# Designing a minibinder against cyclopentanol dehydrogenase

An arginine stood out at the binding site on bacterial cyclopentanol dehydrogenase, a long, positively charged side chain on a β-strand in largely hydrophobic surroundings. A 68-residue minibinder was modelled against this strand and the neighbouring helices. All structures and outcomes here were computed, and no binding was measured experimentally.

Target sequence: MIVQTGSMWAIQAIGATPSAAYSAANAGVHAMVRNLAIELAPYNIRINAVAPAVVETPVYNTFLSDDQVKEVLPTFNAFHPLGRNGQPRDVAEAILFLASEQASWITGTILPVDGGVTAGRQ

Starting binder: SRINLNIIMSPEEVTLIVVPDDDDDDEEDREMAKKVVELVIEKLLPILRMFLGPEYTKDSIKVIIIRR

Structure prediction before any mutation:
Amino acid sequence: MIVQTGSMWAIQAIGATPSAAYSAANAGVHAMVRNLAIELAPYNIRINAVAPAVVETPVYNTFLSDDQVKEVLPTFNAFHPLGRNGQPRDVAEAILFLASEQASWITGTILPVDGGVTAGRQ
Amino acid sequence: SRINLNIIMSPEEVTLIVVPDDDDDDEEDREMAKKVVELVIEKLLPILRMFLGPEYTKDSIKVIIIRR
């Protein structure tokens, strides 16, 4: 389910600077989430987004060998104030919460699920 | 709420996660979910193509339906 969630942030974490185009597209998607939340509310539909940081997924093997992944991924643990890279489960749990009845008053939000990166790196 | 959508963006794909709210496998709710997904894709795709290029198509958007 969450295999692809961290690939944009993974590119940033391995030293590949994200392009302005990816940043602009991401901002556009987040703005659309807020607007759709308003439009869909009369139909009893909630819409939110999660914004993960470095998540350890198989996507890294499309850029790196198995040995390179073993050497590179641990170097990103310290980028997160919580001291570790994310796992797919970290993101999945946030999505499940947002989809649950416990989040019934939450719509139109962009939720950072990033180990504190955006709070510490901005 | 009857349907919950989550959007996750990556370089390879954008993921829509759809969580229907009911337990009764209602055909009407399923048809509503499909229509909402199509609407969201129609709104997402021009944004993605504008900033990331024409190689982004409907196939670049992954839809996952989760049942409770």

In the starting model, the binder's first strand paired with the target strand carrying that arginine, R46. The binder's helix lay across the target helix bearing A25, M32 and L36. A script chose the mutations, all in the binder, and each candidate was compared with the parent sequence, meaning the best design up to that point.

## Candidate 1

V40->E with F51->L ranked worse than the parent sequence. The variant could not be placed reliably, so only the old contacts offered clues. Binder V40 had rested on target L36, and binder F51 had covered target A24 and A25. A charge beside leucine, or a smaller cover for the alanines, could each have been costly.

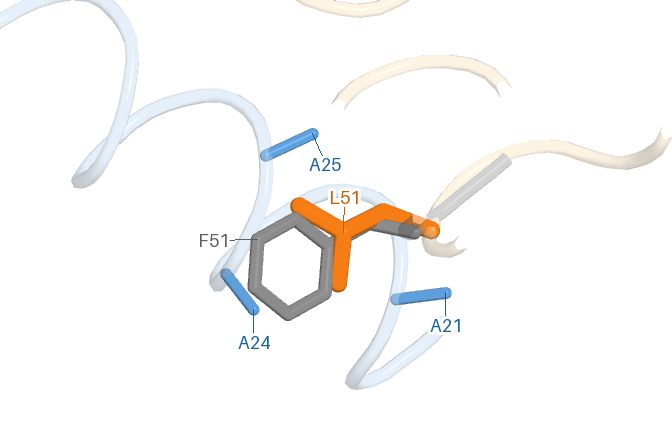
F51->L near target A21, A24 and A25, overlaid on the earlier pose, with the old side chain gray, the new one orange and target residues blue. Each close-up shows one of several predicted models, with close polar atoms joined by dashes; only those that persist from model to model count as bonds in the text.

## Candidate 2

I3->G and E12->M were together predicted to diminish binding, and the pose became uncertain. Binder I3 had packed on target I45 and made a backbone hydrogen bond with target R46, whereas binder E12 had only grazed the surface. Glycine has no side chain to pack and tends to loosen strands, making it a plausible cause, though it was not tested alone.

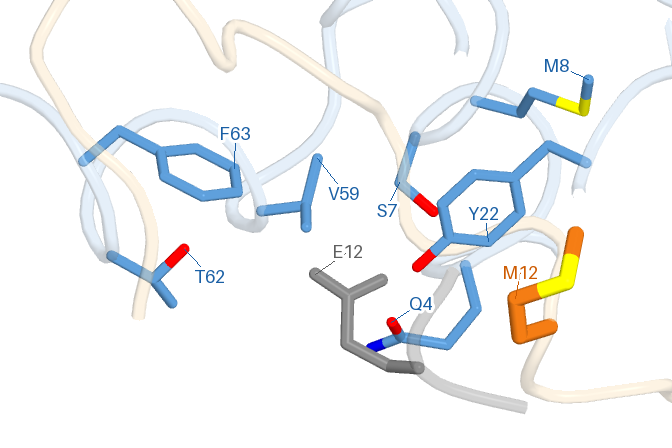
E12->M overlaid on the earlier pose, near target V59, T62 and F63.

## Candidate 3

With I7->V, the modelled interface improved. Valine kept the contact with target V33 and the backbone bond to target N48, and added a backbone bond to target V50. Binder V40 also reached target I47. Valine is β-branched like isoleucine but one carbon smaller, which may have let the strands pair more closely. This candidate became the parent sequence.

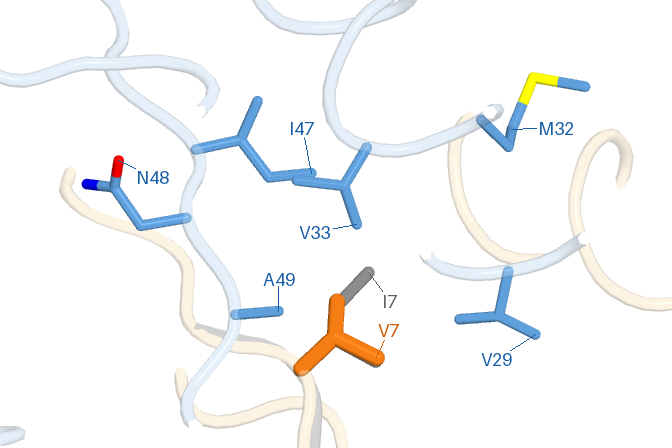
I7->V among target V33, I47, N48 and A49.

## Candidate 4

The combination of S10->D, L52->Y and K62->T was inferior by the score, and no dependable binding geometry emerged. In the parent sequence, binder L52 had packed on target A21 and A25, binder S10 had brushed target Y22, and binder K62 had made no lasting contact. The loss could not be assigned to any one mutation.

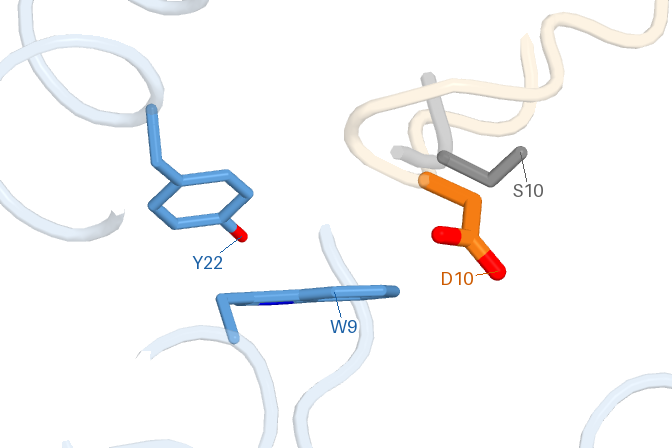
S10->D beside target W9 and Y22.

## Candidate 5

N4->D, I8->V and I47->V were predicted to be damaging as a set. Binder N4 had hydrogen-bonded to target R46 and the backbone of target A99, but aspartate held no steady contact in this model. Binder V8 only skimmed target I95, where isoleucine had packed, while binder V47 stayed on target G28 and M32. A new salt bridge from binder K43 to target E39 apparently did not offset the losses, which included the backbone bond from binder R2 to target N44.

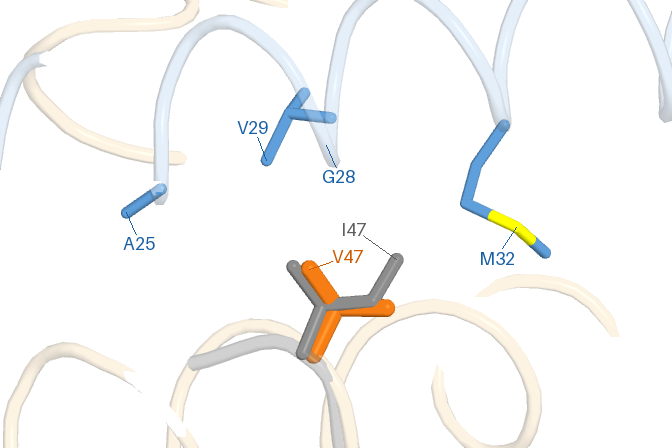
I47->V facing target G28, V29 and M32.

## Candidate 6

S1->H, P11->Y and E12->M ranked far worse, leaving the binder's position unresolved. Binder S1 had hydrogen-bonded to target R46, and binder P11 had packed on target I11. Larger rings at either place might have disturbed the fit, and losing proline might have loosened the loop.

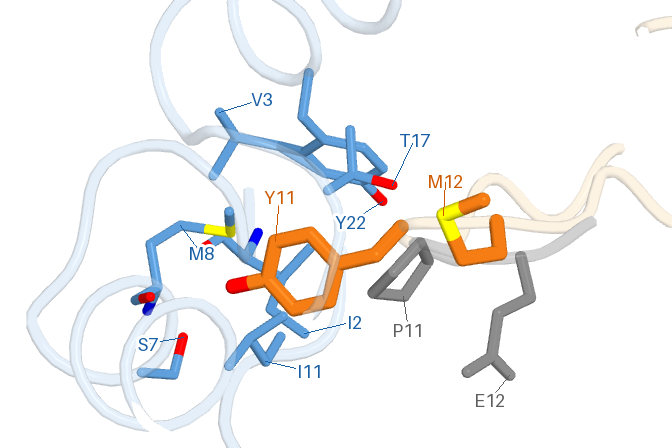
P11->Y and E12->M overlaid on the earlier pose, near target M8, I11 and Y22.

## Candidate 7

P11->M alone was predicted to diminish binding. Methionine packed on target M8 and Y22 in place of proline's partner, target I11. Further away, binder S1 stopped packing on target R46 and binder V40 left target I47, although the salt bridge from binder K43 to target E39 appeared. Proline's restraint of the backbone may have been worth more than the reach of a flexible side chain.

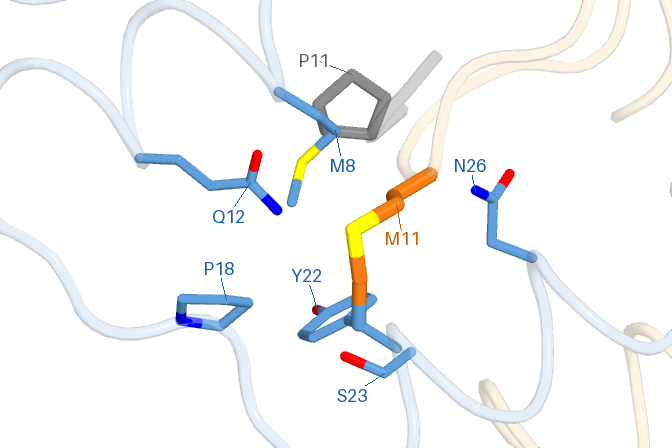
P11->M near target M8 and Y22, with the old binder overlaid on the new pose.

## Candidate 8

Under R2->F, E12->A and F51->W, the modelled interface deteriorated sharply, and the model offered no trustworthy placement. Binder R2 had bonded to target N44 through its backbone, which phenylalanine could in principle also do, and binder E12 had lacked a stable partner. Tryptophan may have been too large for phenylalanine's place on target A24 and A25, but its effect was not isolated.

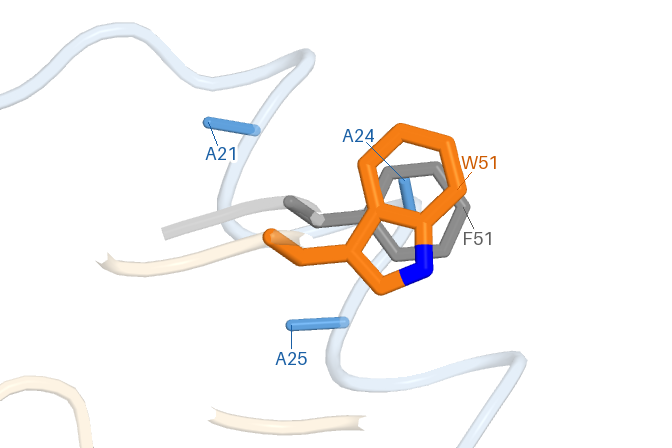
F51->W over target A21, A24 and A25.

## Candidate 9

R2->Q, E12->V and L48->I were far inferior by the score, again without a credible pose. The original side chains had contributed little: binder R2 bonded through its backbone, binder E12 had no regular contact, and binder L48 just reached target V29. These contacts did not explain so large a drop.

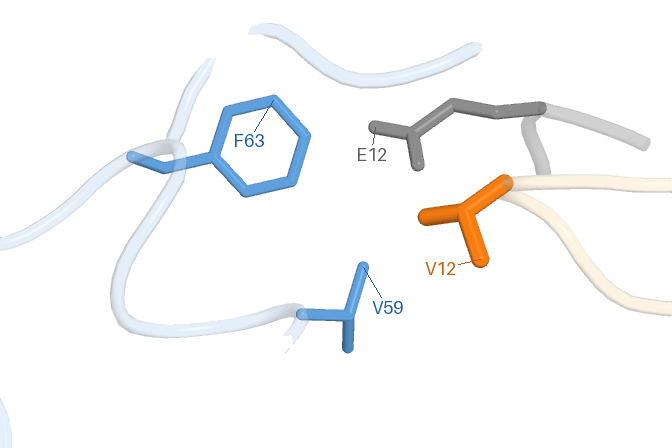
E12->V overlaid on the earlier pose, near target V59 and F63.

## Candidate 10

I3->L with L5->M was predicted to be advantageous. Binder L3 still packed on target I45, binder M5 still packed on target I47, and both kept their backbone bonds. Binder N4 lost its hydrogen bond to target A99, and binder N6 left target I95. The contacts did not account for the gain, though a subtler change in hydrophobic fit was possible. Both mutations were carried forward.

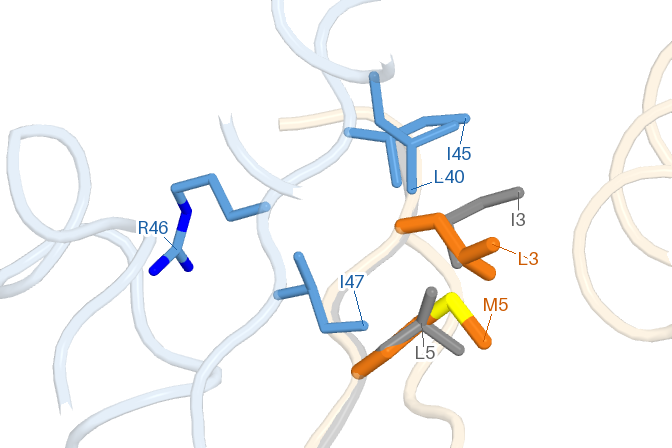
I3->L and L5->M alongside target L40, I45, R46 and I47.

## Candidate 11

D22->P, L52->Y and D59->E were predicted to be tolerated, ranking about level with the parent sequence, which was retained. Binder positions 22 and 59 made no steady target contact before or after. Tyrosine gave up leucine's packing on target A21 and A25, so that contact seemed dispensable, at least in this combination.

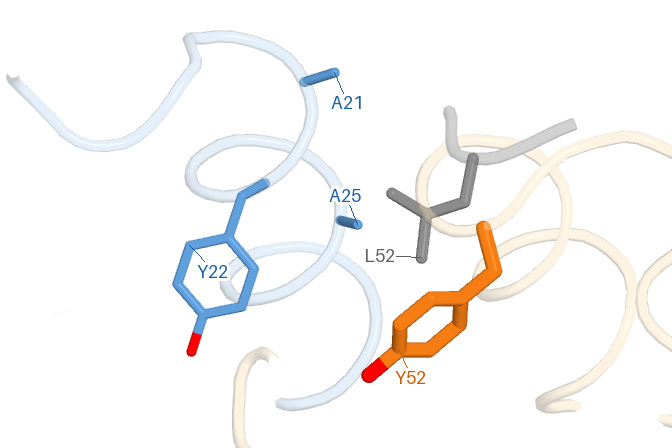
L52->Y near target A21, Y22 and A25.

## Candidate 12

S1->G, L3->I and I17->V ranked worse. Glycine lost the hydrogen bond from binder S1 to target R46 and kept only a glancing contact with target N44 and R46. Binder I3 and V17 stayed on target I45 and I95, respectively. Elsewhere, binder M9 lost a backbone hydrogen bond to target Y22, while binder N4 regained one to target A99. Removing the serine hydroxyl was one possible cost among several.

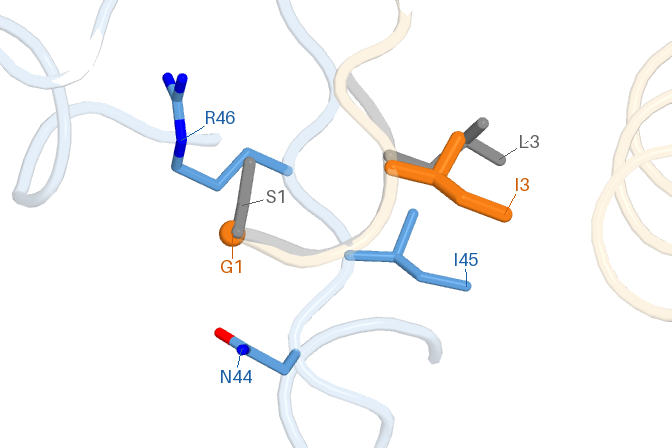
L3->I and S1->G beside target N44, I45 and R46.

## Candidate 13

The single mutation E12->K was predicted to be damaging. In this parent sequence, binder E12 hydrogen-bonded to the backbone of target S7, whereas lysine found no lasting partner. Binder P11 also left target S7, and binder I8 left target P52. A carboxylate can accept hydrogen bonds that lysine's ammonium group cannot, which may have helped position the loop.

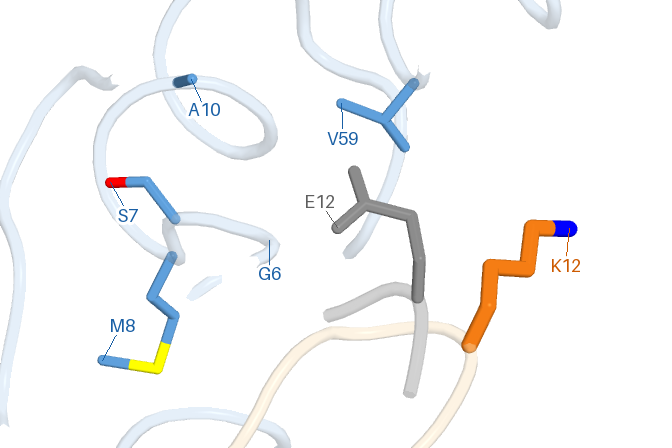
E12->K near target G6, S7, M8 and V59.

## Candidate 14

M9->F, E13->G and L39->Y were predicted to boost binding greatly. Binder L39 had hardly reached target L40, but tyrosine packed on target L36 and hydrogen-bonded to target E39, a pairing suited to a ring with a polar tip. Binder F9 kept methionine's packing on target Y22, A25 and N26, though not its contact with target V29 or its backbone bond to target Y22.

Glycine removed a faint contact with target Q4 and may have let the loop adjust, since binder E12 now hydrogen-bonded to target T57. The individual contributions were not separated, and all three mutations entered the parent sequence.

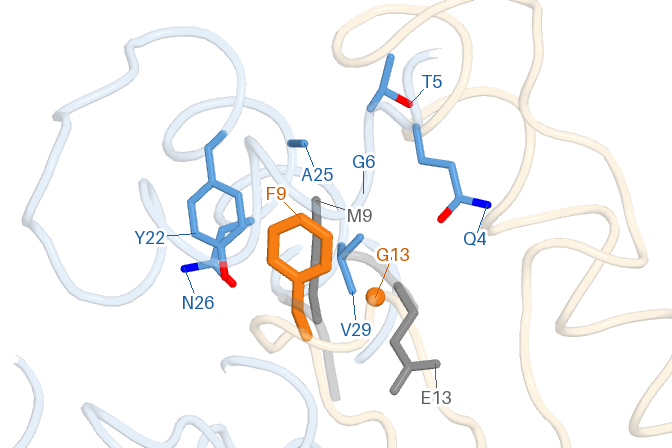
M9->F and E13->G, with target Q4, Y22, A25, N26 and V29.

## Candidate 15

N4->D, M5->L and I8->T were superior by the score. Binder D4 exchanged asparagine's hydrogen bond to the backbone of target L98 for a salt bridge with target R46, while staying on target A99. Binder L5 preserved the strand pairing and the contact with target I47. Binder T8 packed on target V50 and P52 instead of P52 and I95, and binder N6 moved from target L98 to A49 and I95.

The salt bridge was an attractive explanation, but aspartate had not formed it in candidate 5, so its value probably depended on the surrounding sequence. All three mutations were kept.

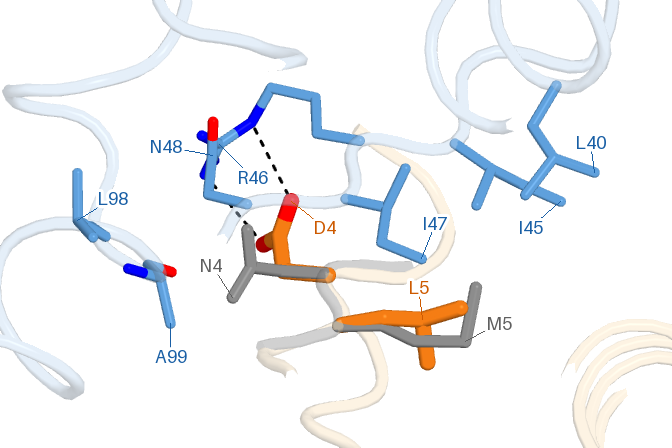
M5->L and N4->D, with target R46, I47, L98 and A99.

## Candidate 16

With S10->D, I41->V and L52->Y, the modelled interface deteriorated markedly. Binder D10 grazed target W9 where serine had grazed target Y22, and binder position 41 still had no steady contact. Binder Y52 again lost the packing on target A21 and A25, and binder E12 lost its bond to target T57. Because L52->Y had been tolerated in candidate 11, suspicion fell more on S10->D, also present in candidate 4. An aspartate near binder E12 might have unsettled the loop.

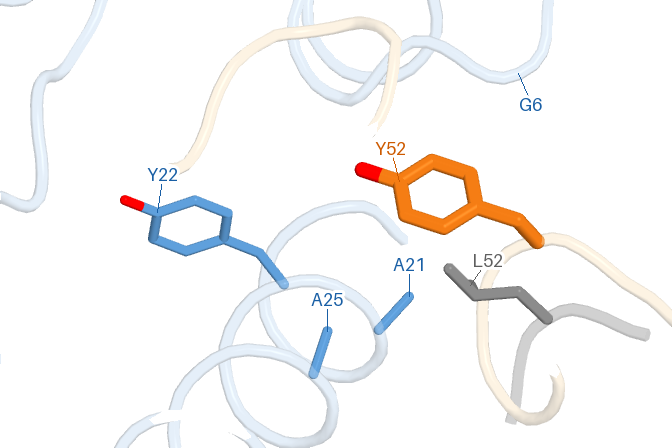
L52->Y, with target G6, A21, Y22 and A25.

## Candidate 17

L3->I with I61->L ranked far worse. Isoleucine kept the packing on target I45 and the backbone bond with target R46, and binder position 61 had no steady target contact in either form. The contacts left the drop unexplained, although shifting a side-chain branch could have altered the binder's own packing.

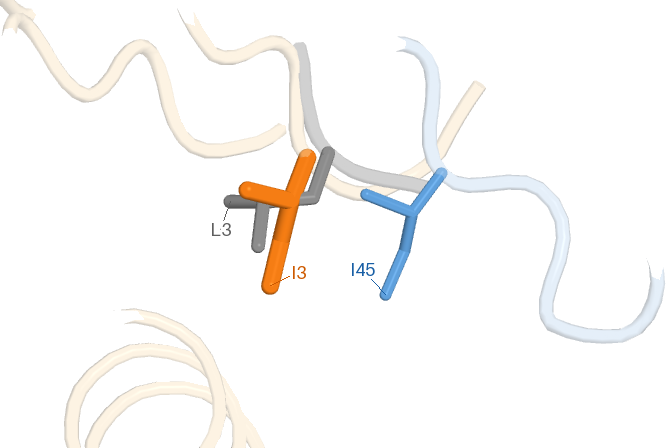
L3->I against target I45.

## Candidate 18

I47->V and D59->E were predicted to diminish binding. Binder V47 kept target G28 and M32 but no longer reached target V29. Binder L44 also left target V29, binder L48 gained it, and binder L52 left target A21. Since binder position 59 made no steady contact and D59->E had been tolerated in candidate 11, the shorter side chain at 47 was the likelier cause.

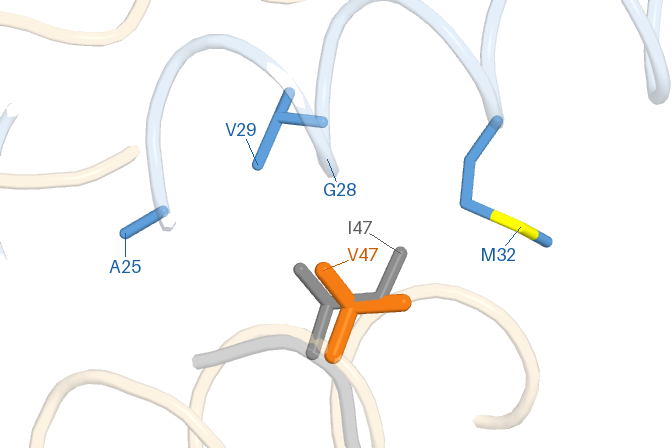
I47->V over target A25, G28, V29 and M32.

## The final design

Candidate 15 was the best design overall. It ranked far better than the start, and its interface was predicted with confidence. It carried I3->L, N4->D, I7->V, I8->T, M9->F, E13->G and L39->Y, with position 5 restored to leucine.

Final binder: SRLDLNVTFSPEGVTLIVVPDDDDDDEEDREMAKKVVEYVIEKLLPILRMFLGPEYTKDSIKVIIIRR

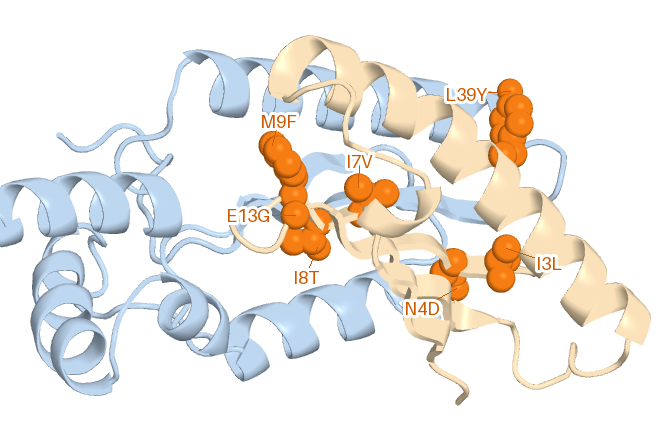
The final complex, with the target pale blue, the binder pale orange and side chains that differ from the start shown as orange spheres.

## What the target wanted from a binder

The predictions favored a binder strand paired through its backbone with target N44, R46, N48 and V50. Hydrophobic binder L3, L5 and V7 covered target I45, I47 and V33, and valine at 7 was the only gain traced to a single mutation. Binder D4 complemented target R46, and binder F9 lay on target Y22, A25 and N26, though both arrived with other mutations. In the following loop, the models preferred proline at 11 and glutamate at 12.

On the binder's helix, the best model used hydrophobic V36, V40, L44, I47 and F51 to cover the target surface from A24 to L40. Binder Y39 added a ring against target L36 and a hydrogen bond to target E39.

The predictions argued most directly against methionine at binder position 11 and lysine at 12. With less certainty, because other mutations accompanied them, they also disfavored replacing S1 or F51, glycine or a return to isoleucine at 3, acidic residues at 10 or 40, and shortening I47.